Side-chain substitutions in a nanobody against a bacterial monooxygenase

The target is an antibiotic biosynthesis monooxygenase from Bacillaceae: MIYITAYMNVKREYRDTFLEKVKELIERSNEEEGNYSYRLYEEVDQSNQFVMLEQWRDQHAIDLHNQSEHFQTFFDFAKKILNEPLTIKRFINDDD

The starting nanobody, numbered sequentially along its chain, is: EVQLVESGGGLVQAGGSLRLSCVASGISIKDNYLAWYRQPPGNERDWVATILGKTTFYADSVKGRFTVSRDNAKNTLYLQMNSLEPEDTATYYCWDLEEGIWGQGTLVTVSS

Computed backbone of the complex, before any changes:
Amino acid sequence: MIYITAYMNVKREYRDTFLEKVKELIERSNEEEGNYSYRLYEEVDQSNQFVMLEQWRDQHAIDLHNQSEHFQTFFDFAKKILNEPLTIKRFINDDD
Amino acid sequence: EVQLVESGGGLVQAGGSLRLSCVASGISIKDNYLAWYRQPPGNERDWVATILGKTTFYADSVKGRFTVSRDNAKNTLYLQMNSLEPEDTATYYCWDLEEGIWGQGTLVTVSS
Repeated sequence: MIYITAYMNVKREYRDTFLEKVKELIERSNEEEGNYSYRLYEEVDQSNQFVMLEQWRDQHAIDLHNQSEHFQTFFDFAKKILNEPLTIKRFINDDD
Repeated sequence: EVQLVESGGGLVQAGGSLRLSCVASGISIKDNYLAWYRQPPGNERDWVATILGKTTFYADSVKGRFTVSRDNAKNTLYLQMNSLEPEDTATYYCWDLEEGIWGQGTLVTVSS
């Protein structure tokens, strides 16, 4: 089991566009066989500070996700609209 | 402590090639998410390339000319730059997406 946190500080002028485009990313990602969870949260009292919390079966599932059209399309968009570089943390749970 | 150190920059003529290195210390970059950025003189840092595990992404301006790669045994991220143009002149930085740290930068100057 692998957990991912992806932090995105979205430029204020791109908030509405971000929320529109991220809906397709979330929907398509939840349809992937190796995905257990793919949810977007916003920090209370810190507008435009988002985190995607993801849960994946294994690294192979994540590699397929990274190669997917819905991820690649969103990644190309996201590079234009963040105030700071994207950060992504992976947490490996060894429970089988 | 934790550091990323870029090297391999220098002066090169247009059409030439350079290979940049980013050596990590204090952390392992094995399978980490890593990126290259560049800052042209007097401008903001621009994204160049990202490697997420085995998947690579490139800015349109460098696609086909630049290749990012990683050597886990040497704890080093590489950027191979071919067919260099004067507009590639910049300070090049590596970024570790997981640790949230920048390197110190290495200057690339491409002369016409």

All structures described here, and all gains, losses and ties in binding, are computational estimates rather than measurements.

The first step is Asn32Asp+Leu97Phe, which the model estimates to diminish binding relative to the starting design, the initial reference. In CDR1, Asp32 turns a marginal contact with target Arg90 into a salt bridge. In CDR3, Phe97 retains leucine's packing on target Leu86 and Ile88 and its backbone hydrogen bond to Ile88. These contacts do not explain the decline.

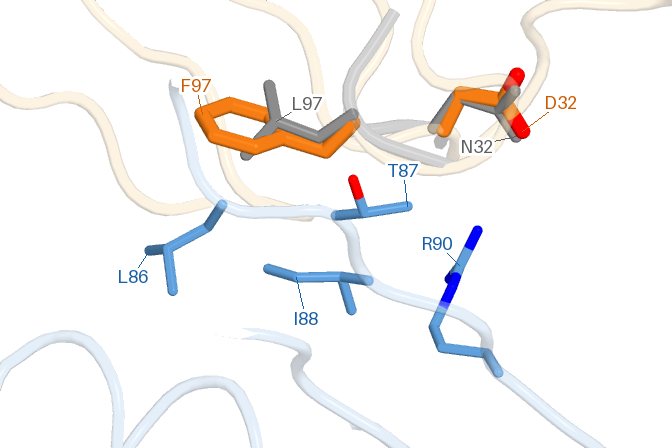
Asn32Asp+Leu97Phe near target Leu86, Ile88 and Arg90, with old side chains gray, new ones orange and target residues blue. Each close-up shows one of several predicted models, with close polar atoms joined by dashes; only those that persist from model to model count as bonds in the text.

For Tyr33Trp, in CDR1, the model expects binding to fall. Tyrosine rests on target Ile88 and Arg90, whereas tryptophan lies against Ile62 and Ile88. Binder Leu97 also loses its packing on target Ile88, so the larger ring may unsettle its neighbours.

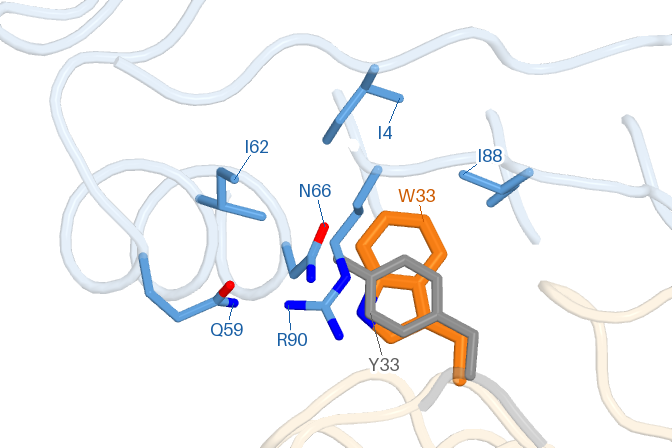
Tyr33Trp with target Ile62, Ile88 and Arg90.

With Asp31Asn+Asn32Arg, the binder is predicted to bind more avidly, and this variant becomes the reference. Position 31 keeps its backbone hydrogen bond to target Arg90, which position 32 still only grazes. The pair makes CDR1 more positive, but the unchanged contacts offer no explanation for the gain.

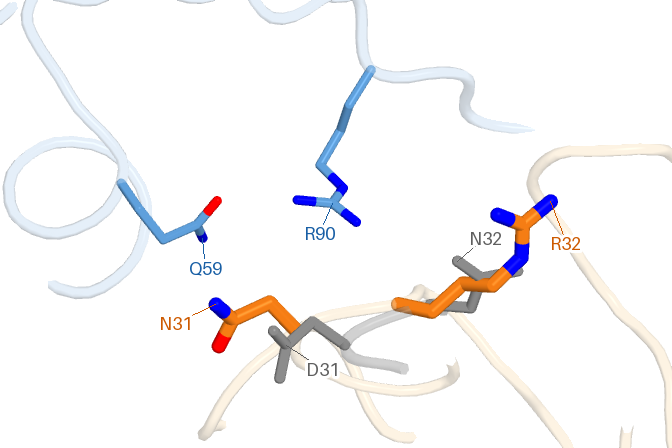
Asp31Asn+Asn32Arg with target Gln59 and Arg90.

Benchmarked against this reference, Leu52Val+Glu98Asp ranks far lower for predicted binding and yields no reliable complex. In the reference, Leu52 of CDR2 sits against target Asn66 and Phe71, and Glu98 of CDR3 pairs with target Arg90. Both replacements are shorter and may not reach these partners.

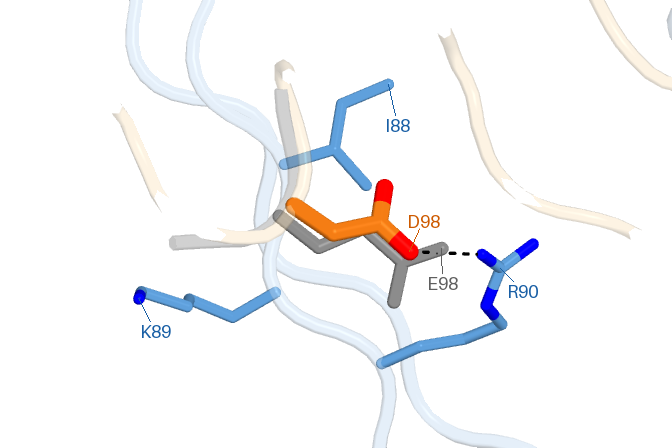
Glu98Asp with target Ile88, Lys89 and Arg90.

The model estimates that Asn31Glu+Tyr33Arg weakens binding. Glu31 gives up the backbone hydrogen bond to target Arg90 and only brushes Gln59. Arg33 lacks tyrosine's hydrogen bond to target Asn66 and brings a positive charge close to Arg90, whose salt bridge with binder Glu98 disappears. Repulsion plausibly contributes.

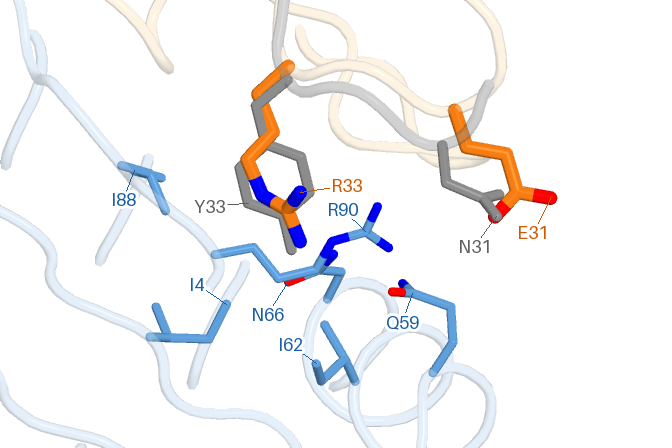
Asn31Glu+Tyr33Arg with target Gln59, Asn66, Ile88 and Arg90.

For Tyr33Lys+Leu52Met, binding is expected to fall steeply, and the model cannot place the binder with confidence. Flexible chains replace two residues that together engage target Asn66, Phe71, Ile88 and Arg90. Lysine could be repelled by Arg90, although its effect cannot be separated from that of methionine.

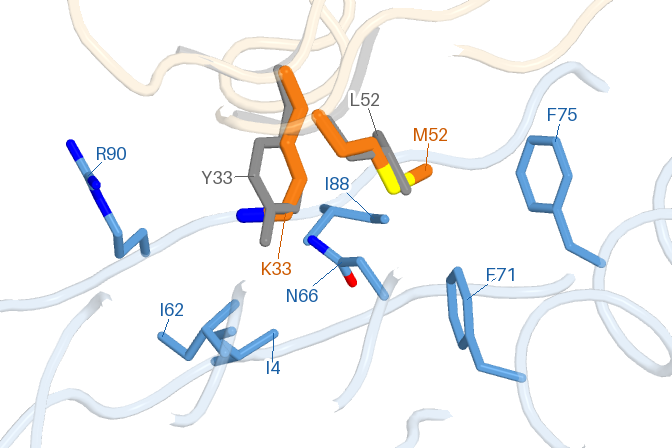
Tyr33Lys+Leu52Met with target Asn66, Phe71, Ile88 and Arg90.

With Leu97Gly, the binder may well hold the target more tightly, according to the model, and the substitution is carried forward. Glycine forfeits leucine's packing on target Leu86 and Ile88 but preserves the backbone hydrogen bond to Ile88. Binder Tyr33 leaves target Asn66 and Arg90 to touch Thr87 and hydrogen-bond to the Leu86 backbone, while binder Leu52 reaches Ile88. Although binder Trp95 loses a hydrogen bond, removing the side chain appears to let neighbouring residues settle against the target strand.

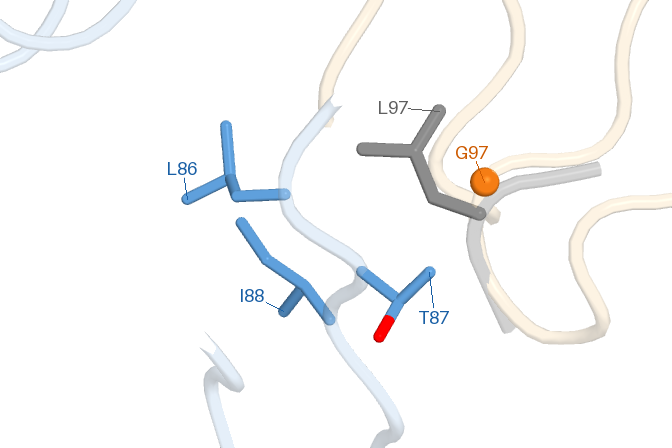
Leu97Gly with target Leu86, Thr87 and Ile88.

Compared with the new reference, Gly97Phe ranks far lower for predicted binding. The ring restores packing on target Leu86 and Ile88, but binder Tyr33 loses its contact with Thr87 and its hydrogen bond to Leu86. Bulk at position 97 seems to take space that the tyrosine uses better.

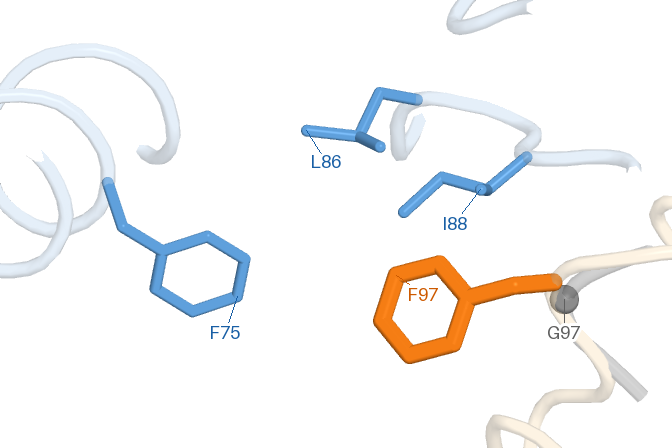
Gly97Phe with target Phe75, Leu86 and Ile88.

The model estimates that Tyr33Leu+Gly53Leu greatly diminishes binding. Leu33 still meets target Leu86 and Ile88, but misses Thr87 and has no hydroxyl for hydrogen bonding. In CDR2, Leu53 presses on target Ile62 and Asp63, where glycine scarcely met the surface. Binder Asn31 and Thr55 lose contact with target Gln59 and Gln67, respectively, suggesting that the loops are displaced.

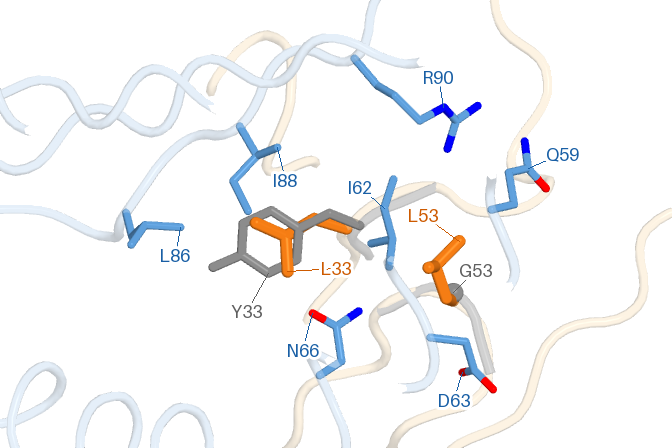
Tyr33Leu+Gly53Leu with target Ile62, Asp63, Leu86 and Ile88.

For Leu52Tyr+Thr55Ile, both in CDR2, the model expects binding to drop. Tyr52 keeps leucine's contacts with target Asn66, Phe71 and Ile88 and adds a backbone hydrogen bond to Asn66. Ile55, like threonine, lies on target Asn66 and Gln67. No lost contact accounts for the result, though isoleucine may suit these polar amides less well.

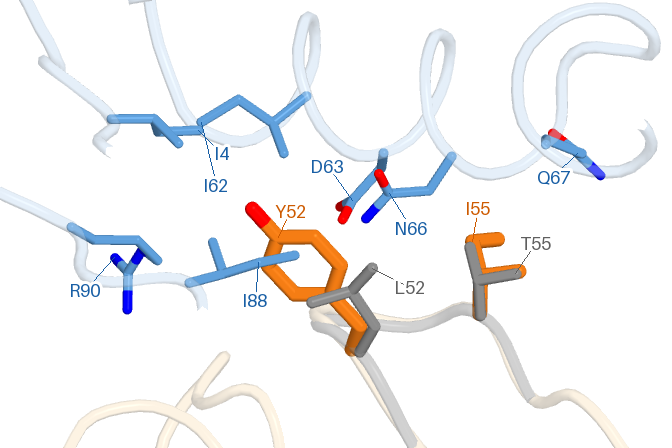
Leu52Tyr+Thr55Ile with target Asn66, Gln67 and Ile88.

With Tyr33Phe+Glu98Leu, the binder is predicted to bind much less avidly, and no dependable pose emerges. The pair removes the hydroxyl available to bond with the backbone of target Leu86 and the negative charge beside target Lys89. Either loss could matter.

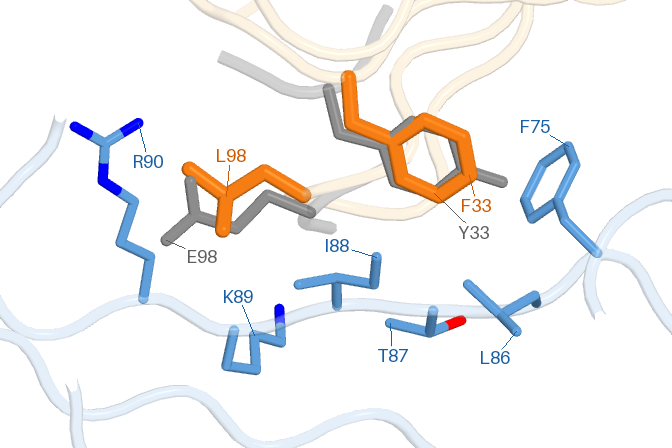
Tyr33Phe+Glu98Leu with target Leu86, Lys89 and Arg90.

Set against the reference, Gly53Lys+Phe57Thr ranks far lower for predicted binding, again without a trustworthy structure. Phe57 of CDR2 ordinarily covers target Phe71, Gln72 and Phe75, an aromatic helical patch that threonine is probably too small to span. Lysine meanwhile adds bulk near target Gln59 and Asp63.

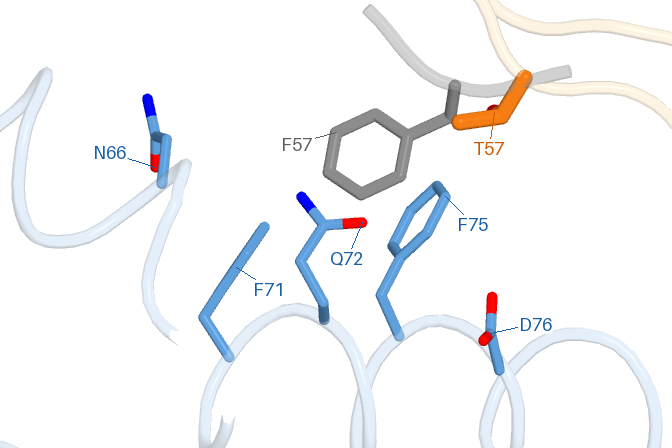
Phe57Thr with target Phe71, Gln72 and Phe75.

The model estimates that Phe57Ile+Gly97Thr reduces binding. Ile57 retains target Gln72 and Phe75 but no longer reaches Phe71. Thr97 adds packing on target Thr87 and Ile88, while binder Tyr33 returns to Asn66 and Arg90, as it lay before glycine was introduced. Both changes could contribute.

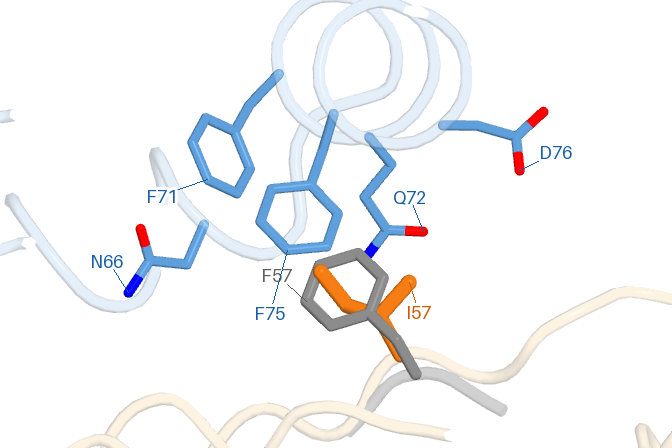
Phe57Ile with target Phe71, Gln72 and Phe75.

For Asn31Asp, the model expects binding to hold about steady, and the reference keeps asparagine. Either residue rests on target Gln59, and the charge that aspartate brings near target Asp63 seems tolerated. This hints that Arg32 underlies the earlier CDR1 gain, but the background has since changed.

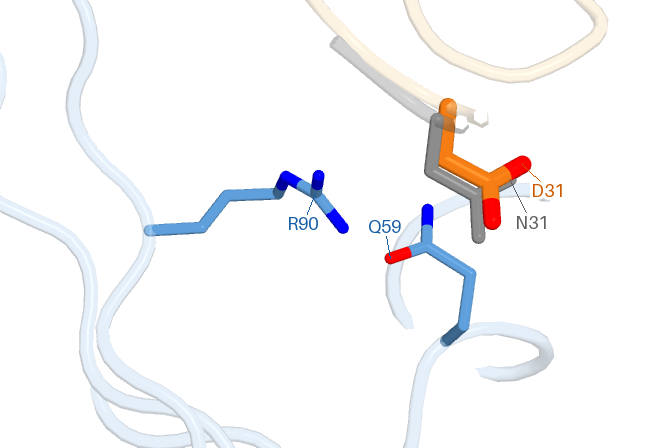
Asn31Asp with target Gln59 and Arg90.

With Gly53Val, the binder is expected to bind far less avidly. Valine packs against target Gln59, which glycine hardly touched, and binder Asn31 loses its own contact there. As the only substitution, it suggests that position 53 needs glycine's small size or backbone freedom, consistent with the leucine and lysine variants.

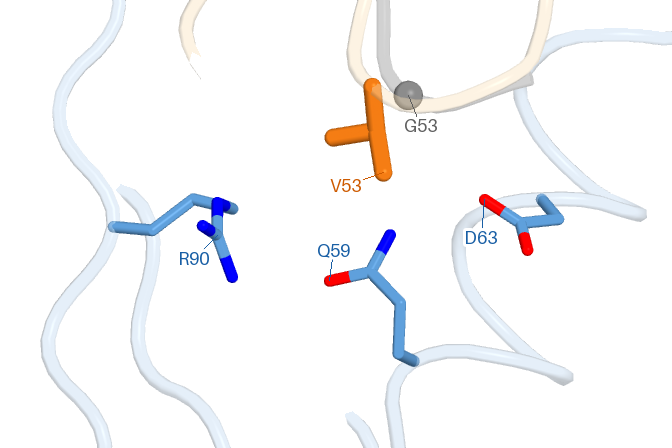
Gly53Val with target Gln59 and Asp63.

Benchmarked against the reference, Asn31Ile+Trp95Ser ranks far lower for predicted binding, with no credible pose. Isoleucine replaces a polar residue beside target Gln59, and serine removes the broad CDR3 ring lying on target Pro85 and Thr87. The lost ring is the likelier cause, though it is not tested alone.

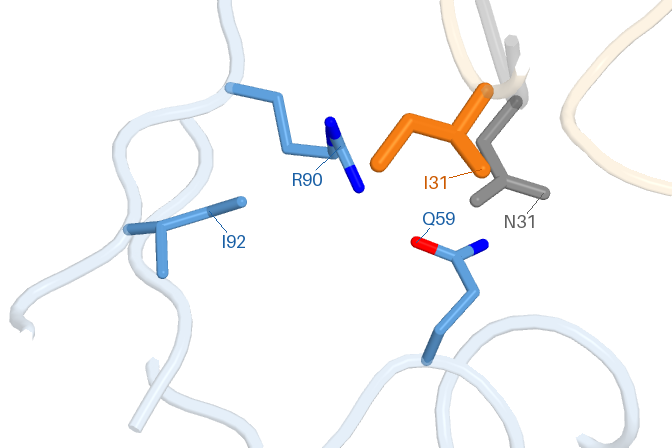
Asn31Ile with target Gln59 and Arg90.

The model estimates that Thr50Asp+Glu99Asp boosts binding, making this variant the reference. In CDR2, Asp50 keeps threonine's contact with target Phe75 and adds a salt bridge to Lys79. In CDR3, Asp99 preserves glutamate's bridge to target Lys89. Binder Tyr33 gains target Phe75 while giving up Thr87 and its hydrogen bond to Leu86, so that bond appears dispensable. The new charge pair is a plausible source of the gain, but neither substitution is isolated.

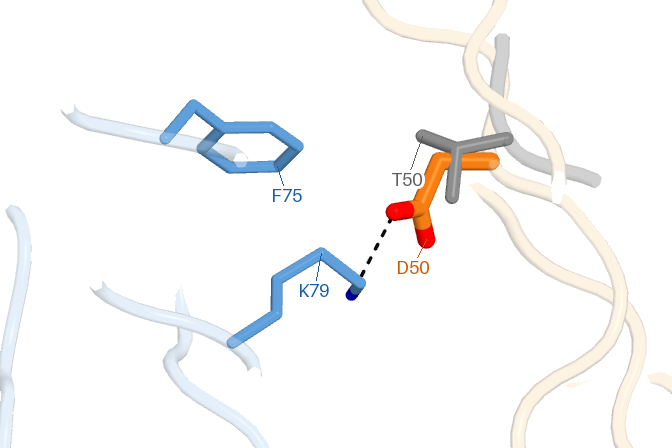
Thr50Asp with target Phe75 and Lys79.

For Tyr33Leu+Leu52Ser, the model expects binding to fall sharply. Of tyrosine's target partners Phe75, Leu86 and Ile88, leucine keeps only Ile88. Ser52 abandons the packing on target Asn66, Phe71 and Ile88 and merely skims the helix. Together, the smaller residues probably leave this hydrophobic surface poorly covered.

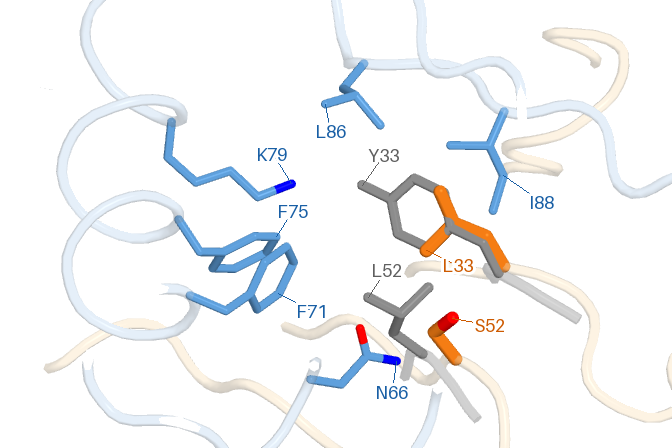
Tyr33Leu+Leu52Ser with target Phe71, Phe75, Leu86 and Ile88.

The best design therefore carries Asp31Asn+Asn32Arg+Thr50Asp+Leu97Gly+Glu99Asp. It ranks far above the start for predicted binding, and its interface is modelled with confidence. Its sequence is: EVQLVESGGGLVQAGGSLRLSCVASGISIKNRYLAWYRQPPGNERDWVADILGKTTFYADSVKGRFTVSRDNAKNTLYLQMNSLEPEDTATYYCWDGEDGIWGQGTLVTVSS

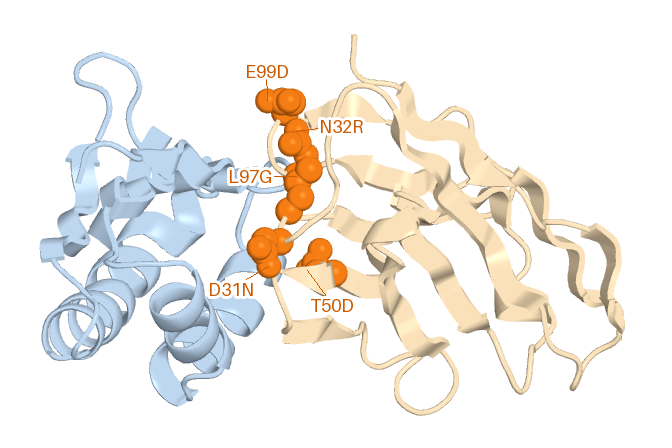
The final complex, with the target pale blue, the binder pale orange and side chains that differ from the start as orange spheres.

The predictions favor a binder that covers the target's hydrophobic surface and meets the surrounding basic residues with acids. Binder Tyr33, Leu52 and Phe57 together cover target Phe71, Phe75, Leu86 and Ile88, and Trp95 lies on target Pro85 and Thr87. Binder Asp50, Glu98 and Asp99 pair with target Lys79, Arg90 and Lys89, respectively. Glycine is preferred at binder position 53 and at position 97, where the backbone bonds to target Ile88, while position 31 accepts asparagine or aspartate.

The predictions disfavor bulk at either glycine and a larger ring at position 33. They also caution against positive charge at position 33, shortening or neutralizing Glu98, and shrinking the hydrophobic residues, although this evidence comes from paired substitutions. Added contacts alone do not ensure better predicted binding, particularly when they displace those of a neighbour.